A minibinder for an ArpU family phage transcriptional regulator

A tryptophan, with its broad indole ring, marks the binding site on this target, an ArpU family phage transcriptional regulator from Bacillus. Around it lie helices bearing both nonpolar and charged side chains, and a loop that presents a tyrosine.

Target sequence: MLKCAEVFMNMELDIDVPVVNMEETKKNVLKALKKYRLCQNSLSKEDKKRIISMVENGDYQSIEHTEEFKQCAFMWKVEDAVSHLNFIEKQIIQDGYMTADKHNWVKMSQKLNLSKTPYYEKRDKAFERLAKMLKIVVYY

Starting sequence of the 70-residue binder: NKKPVSEEEALGILGNMMFAKFELEDVPESDKKERKRLKKSLKKIIKSVLREYDNPGAENVARSILKAIQ

The binder lays helix 1 across the site, passing target W76, while helix 3 meets the loop at target Y60. Each step mutates the template, meaning the best design so far, and is judged against it. All structures and binding outcomes here are computational estimates, and none has been measured.

Step 1. The binder with V61I is predicted to roughly match the template. Binder V61, on helix 3, rests against target Y60, and isoleucine keeps that nonpolar contact, although binder S64 stops packing against the same ring. The extra carbon brings no evident advantage, and valine stays.

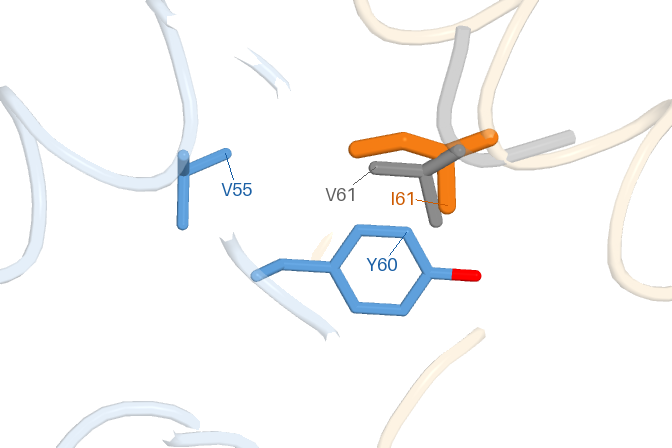
Binder mutation V61I beside target V55 and Y60, with the old side chain gray, the new one orange and the target's residues blue. In every panel, a dashed line is a polar contact in that particular model; the text follows the consensus of the predictions, so the two can differ.

Step 2. Adding M18V and K21Y should make binding far weaker. In the template's helix 1, M18 reaches the rings of target Y60 and F69, and K21 forms a salt bridge with target E64. The variant cannot be placed reliably on the target. Valine may be too short and tyrosine lacks the positive charge, but their effects cannot be separated. Neither is kept.

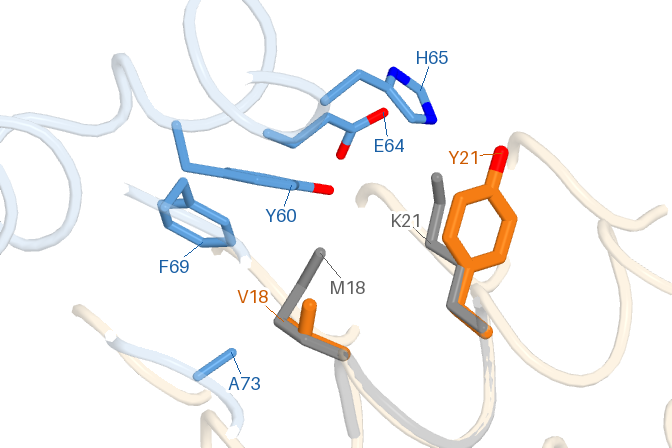
M18V and K21Y, laid onto the earlier design's pose, near target Y60, E64, H65, F69 and A73.

Step 3. The binder is changed by L11D and V61L, and the predicted result is severely impaired binding. L11, on helix 1, normally nestles against target I52 and W76, while V61 meets target Y60. No dependable complex emerges, and the pair is dropped. A carboxylate on a nonpolar patch is a plausible cause, though the reshaped side chain at 61 may contribute.

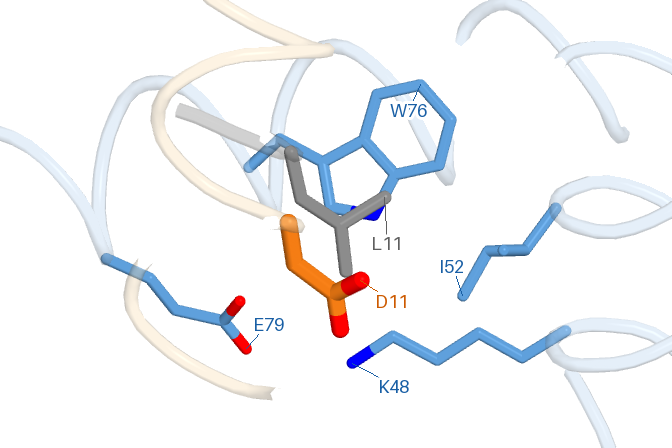
L11D among target K48, I52, W76 and E79.

Step 4. Next to the template, the S64F variant is expected to bind worse. Binder S64, on helix 3, hydrogen bonds to target Y60 and Q61 and lies against the tyrosine. Phenylalanine removes the hydroxyl and adds a bulky ring, which may crowd the loop, although the variant's placement is too uncertain to show this. Serine stays.

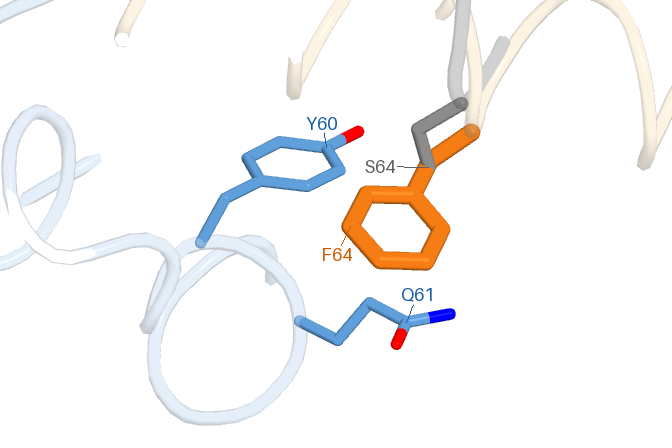
S64F beside target Y60 and Q61.

Step 5. In the calculations, F19A is predicted to strengthen binding greatly. Binder F19, on helix 1, touches target A73, F74 and K77, whereas alanine reaches only K77. Elsewhere, binder M18 gains contact with target A73 and binder I65 with target Y60, while hydrogen bonds from binder E25 to target H65 and binder S64 to target Y60 disappear. Removing the ring perhaps lets the helix settle more comfortably. F19A enters the template.

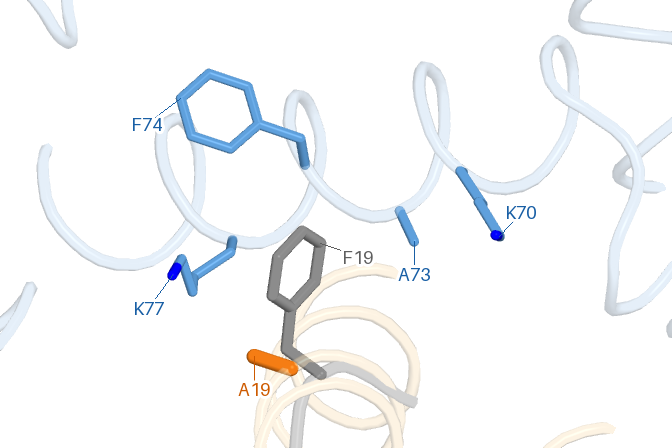
F19A facing target K70, A73, F74 and K77.

Step 6. For the variant with G15Y and M18E, the computed strength of binding shrinks sharply. Binder G15, on helix 1, just grazes target A73, W76 and K77, and M18 lies against target Y60, F69 and A73. The variant has no well-defined docking. Tyrosine may find no room, and glutamate puts charge on a largely nonpolar surface. Both are discarded.

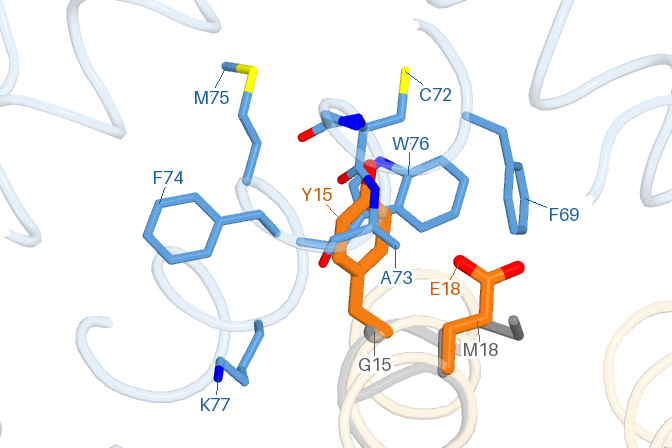
G15Y and M18E, overlaid on the earlier design's pose, with target residues including F69, A73, W76 and K77.

Step 7. The binder with E8H and G57H is predicted to underperform the template. Position 8, on helix 1, makes no lasting target contact with either side chain. On helix 3, G57 skims target V55 and E56, while histidine leans on E56 and hydrogen bonds to its backbone. Binder M18 trades target A73 for E64, binder E25 regains its bond to target H65, and binder I65 leaves target Y60. The lost nonpolar packing may outweigh the gains, and the template stands.

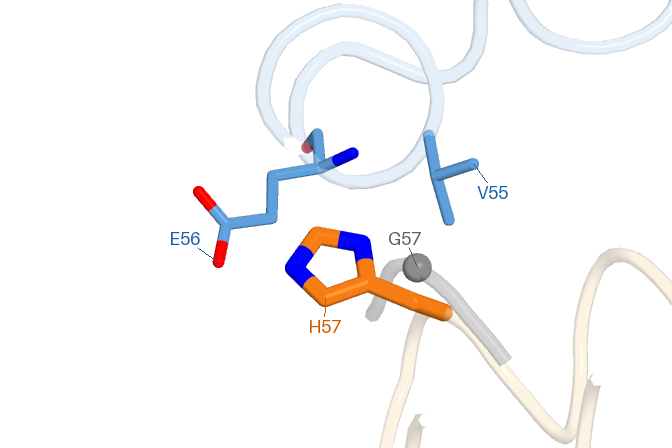
G57H next to target V55 and E56.

Step 8. Adding E7R and L14I, both on helix 1, should make binding tighter. Binder E7 holds a negative charge near target E56; arginine forms a salt bridge there instead and also touches target I52. Binder L14 contacts target V55 and W76, and in this model isoleucine retains only W76. Turning repulsion into attraction is an appealing explanation, but neither mutation is tested alone. Both join the template.

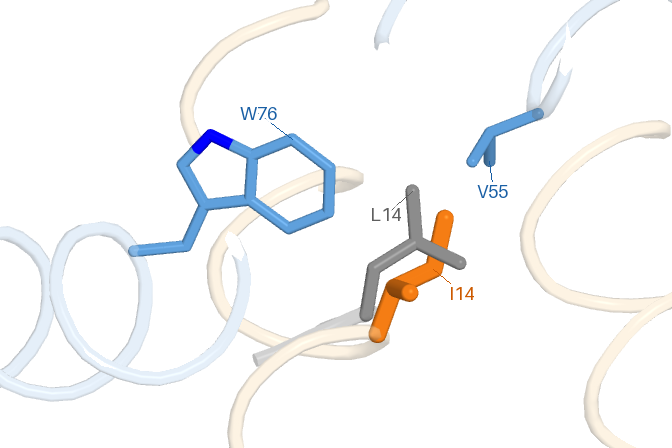
L14I beside target V55 and W76.

Step 9. The binder is changed by G12K and E25Q, and a large loss of predicted binding follows. On helix 1, G12 only brushes target W76 and D80, while E25 hydrogen bonds to target H65 near the like charge of target E64. Both changes look sensible by charge, yet no reliable complex results. Lysine may lack room, but the contacts do not settle the cause. Neither is retained.

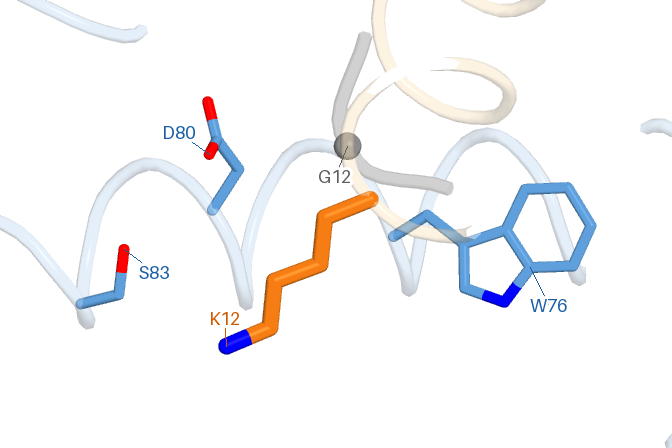
G12K near target W76, D80 and S83.

Step 10. Next to the template, the variant with A19V and S64N is modelled to bind better. Valine keeps alanine's contact with target K77 and adds A73. Where serine only lies against target Y60, asparagine hydrogen bonds to it and touches target Q61. Binder F22 also gains target E64 and H65. Valine may fill space without the bulk of the earlier phenylalanine, though the credit cannot be divided. Both are carried forward.

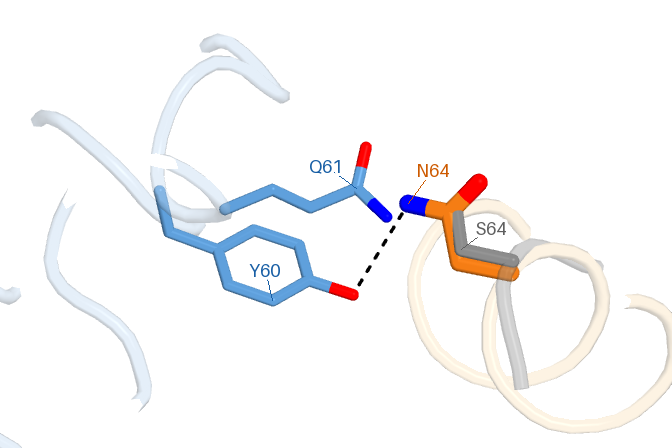
S64N with target Y60 and Q61.

Step 11. Computationally, L11D with M18L is predicted to weaken binding greatly. Aspartate at 11 still touches target W76 but loses I52. Methionine at 18 spans target Y60, E64 and F69, whereas leucine meets F69 and A73. Binder N60 picks up target E56 and G58, but packing against target H65 and Q61 is lost. As in step 3, charge at 11 is suspect without being isolated. The template is unchanged.

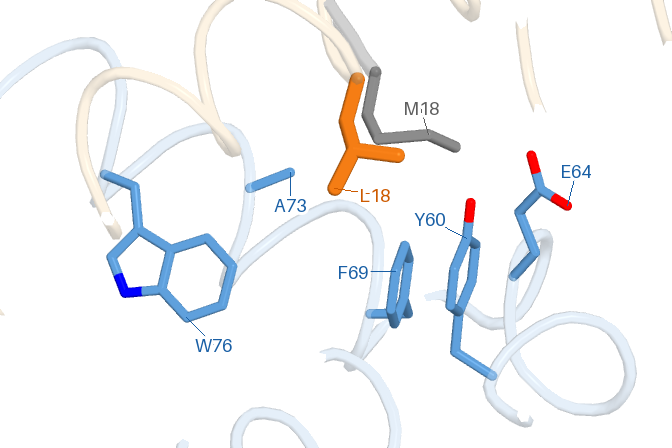
M18L among target Y60, E64, F69, A73 and W76.

Step 12. For the variant with L11I and N64Y, the expected strength of binding shrinks. Isoleucine keeps target W76 but misses I52. Tyrosine gives up asparagine's hydrogen bond to target Y60, spreads over target Y60, Q61 and E64, and bonds to the last. Binder N60 gains a backbone hydrogen bond to target Y60, yet binder I14, M18 and F22 lose target W76, Y60 and H65, respectively. Helix 3 seems to gain at the expense of helix 1, and the pair is set aside.

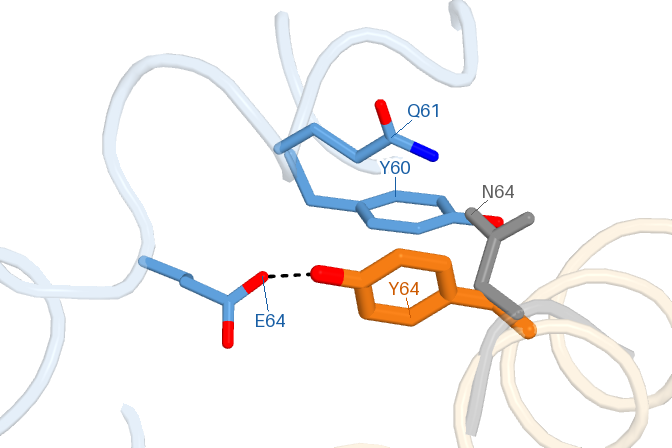
N64Y beside target Y60, Q61 and E64.

Step 13. The binder with L11R and F22I is predicted to fall short of the template. Arginine preserves the contacts with target I52 and W76, presumably through its aliphatic stem. The ring of F22, on helix 1, covers target E64, H65, F69 and K70, but isoleucine reaches only K70. Binder V19 gains target F74 and binder E25 escapes the like charge of target E64, while M18 loses target Y60 and E64. Poorer coverage of the loop may explain the decline. Neither mutation is adopted.

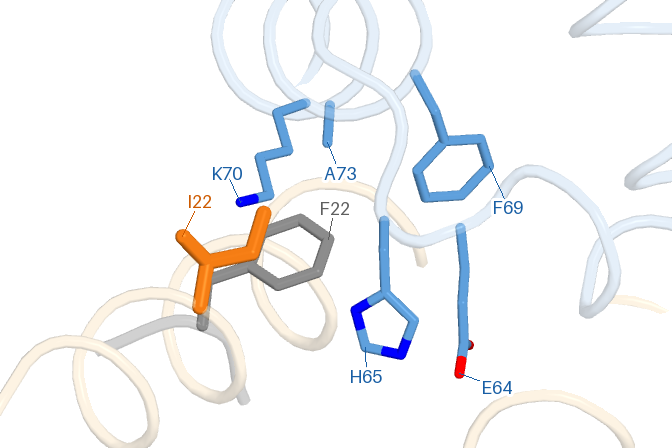
F22I facing target E64, H65, F69, K70 and A73.

Step 14. Adding N64D should make little difference to binding. Asparagine hydrogen bonds to target Y60 and rests on target Q61, while the similarly sized aspartate bonds to both. This polar contact apparently tolerates a negative charge without profiting from it, so asparagine remains.

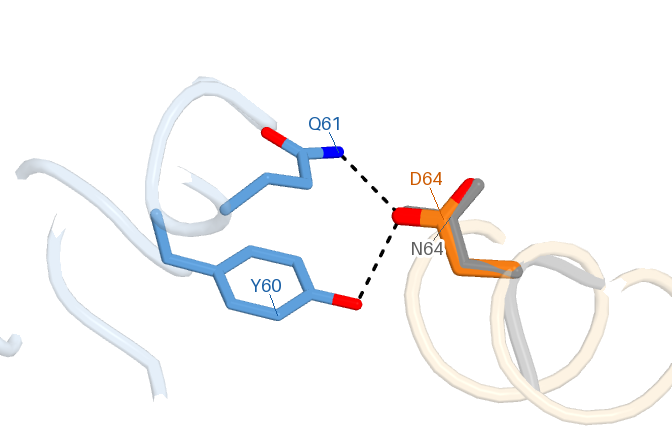
N64D with target Y60 and Q61.

Step 15. The binder is changed by G15V and F22R, and the computed consequence is much weaker binding. The variant finds no convincing position on the target. Valine, like tyrosine in step 6, may be too large where glycine passes target A73, W76 and K77. Arginine replaces the ring that covers the loop and brings positive charge toward target K70. Either could be responsible, and both are dropped.

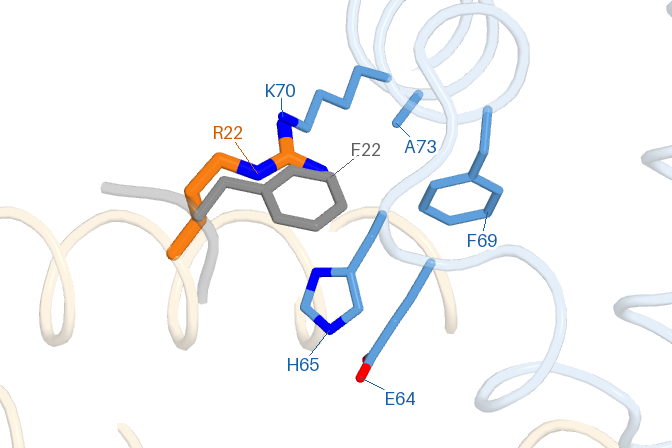
F22R near target E64, H65, F69, K70 and A73.

Step 16. Next to the template, the variant with E8D and N64G is expected to bind about equally well. Binder position 8 again has no consistent partner. Glycine at 64 forfeits the hydrogen bond and scarcely reaches target Y60 and Q61, suggesting that asparagine's contacts contribute little. The template stays.

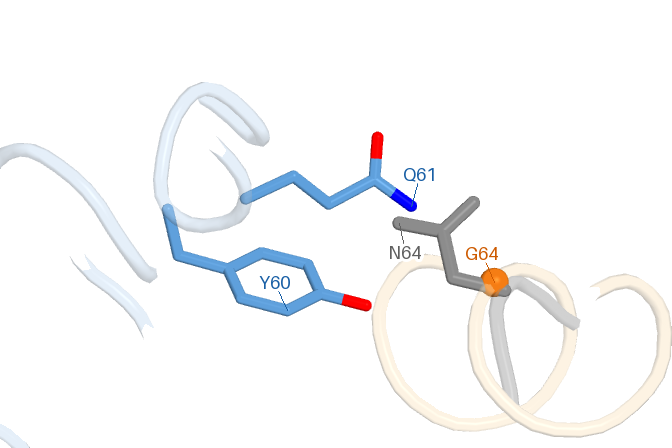
N64G beside target Y60 and Q61.

Step 17. In the calculations, R7L is predicted to leave binding essentially unchanged. Leucine loses the salt bridge to target E56 but lies against target I52 and E56. Packing may substitute for the ion pair, or simply avoiding a negative charge here may be what matters. Arginine is retained.

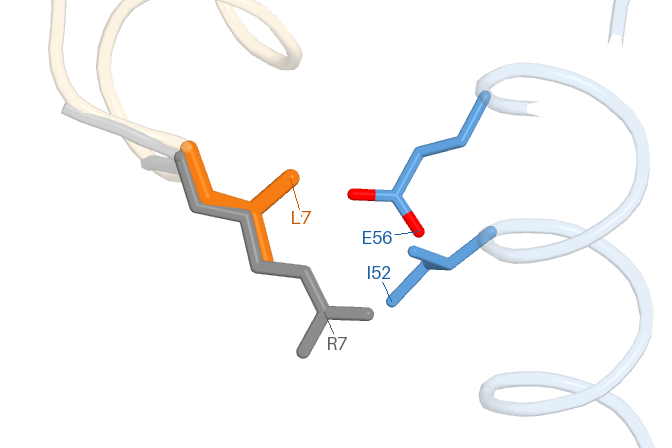
R7L next to target I52 and E56.

Step 18. For the variant with R7N and N64T, the predicted strength of binding persists. Asparagine at 7 touches target E56 without a salt bridge, and threonine at 64 keeps target Q61 but loses the bond to target Y60. Both lost interactions again appear dispensable, and the template is not replaced.

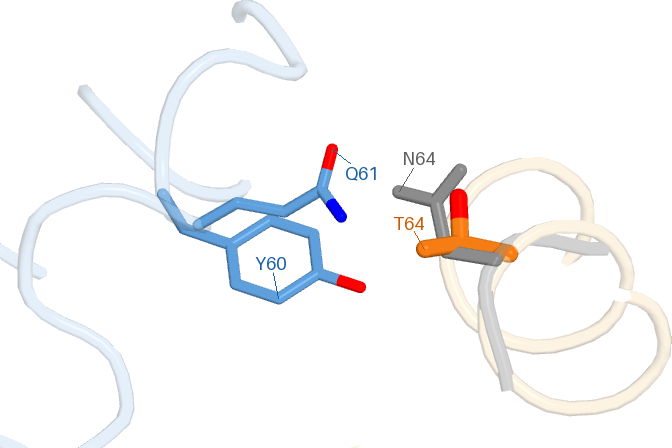
N64T with target Y60 and Q61.

The best design overall is the template from step 10. It differs from the start by E7R, L14I, F19V and S64N, has a confidently modelled interface, and is predicted to bind far better.

Final sequence: NKKPVSREEALGIIGNMMVAKFELEDVPESDKKERKRLKKSLKKIIKSVLREYDNPGAENVARNILKAIQ

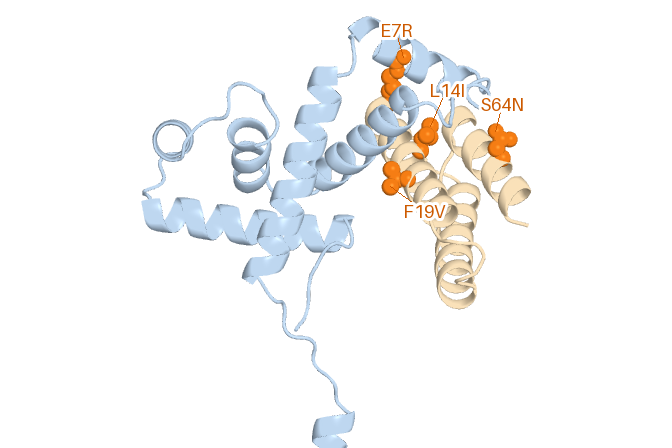
The whole final complex, with the target pale blue, the binder pale orange and the side chains that differ from the start as orange spheres.

The predictions favor an interface carried by a nonpolar stripe along binder helix 1: leucine at 11 against target I52 and W76, isoleucine at 14 against target V55 and W76, methionine at 18 reaching target Y60 and F69, and phenylalanine at 22 over target H65, F69 and K70. Alongside it, binder N16 hydrogen bonds to target D80 and binder K21 pairs with target E64. Every variant altered at 11, 18 or 22 fares worse, as does every one replacing glycine at 12 or 15, although each also carries a second mutation.

At binder position 19, the predictions favor a small side chain, alanine or valine. Position 7 accepts arginine, leucine or asparagine, 61 takes valine or isoleucine against target Y60, and 64 accepts glycine or a compact polar residue. They argue most directly against phenylalanine at 19 or 64, and more tentatively against an acid facing target E56, charge within the nonpolar stripe, and added bulk at the two helix 1 glycines.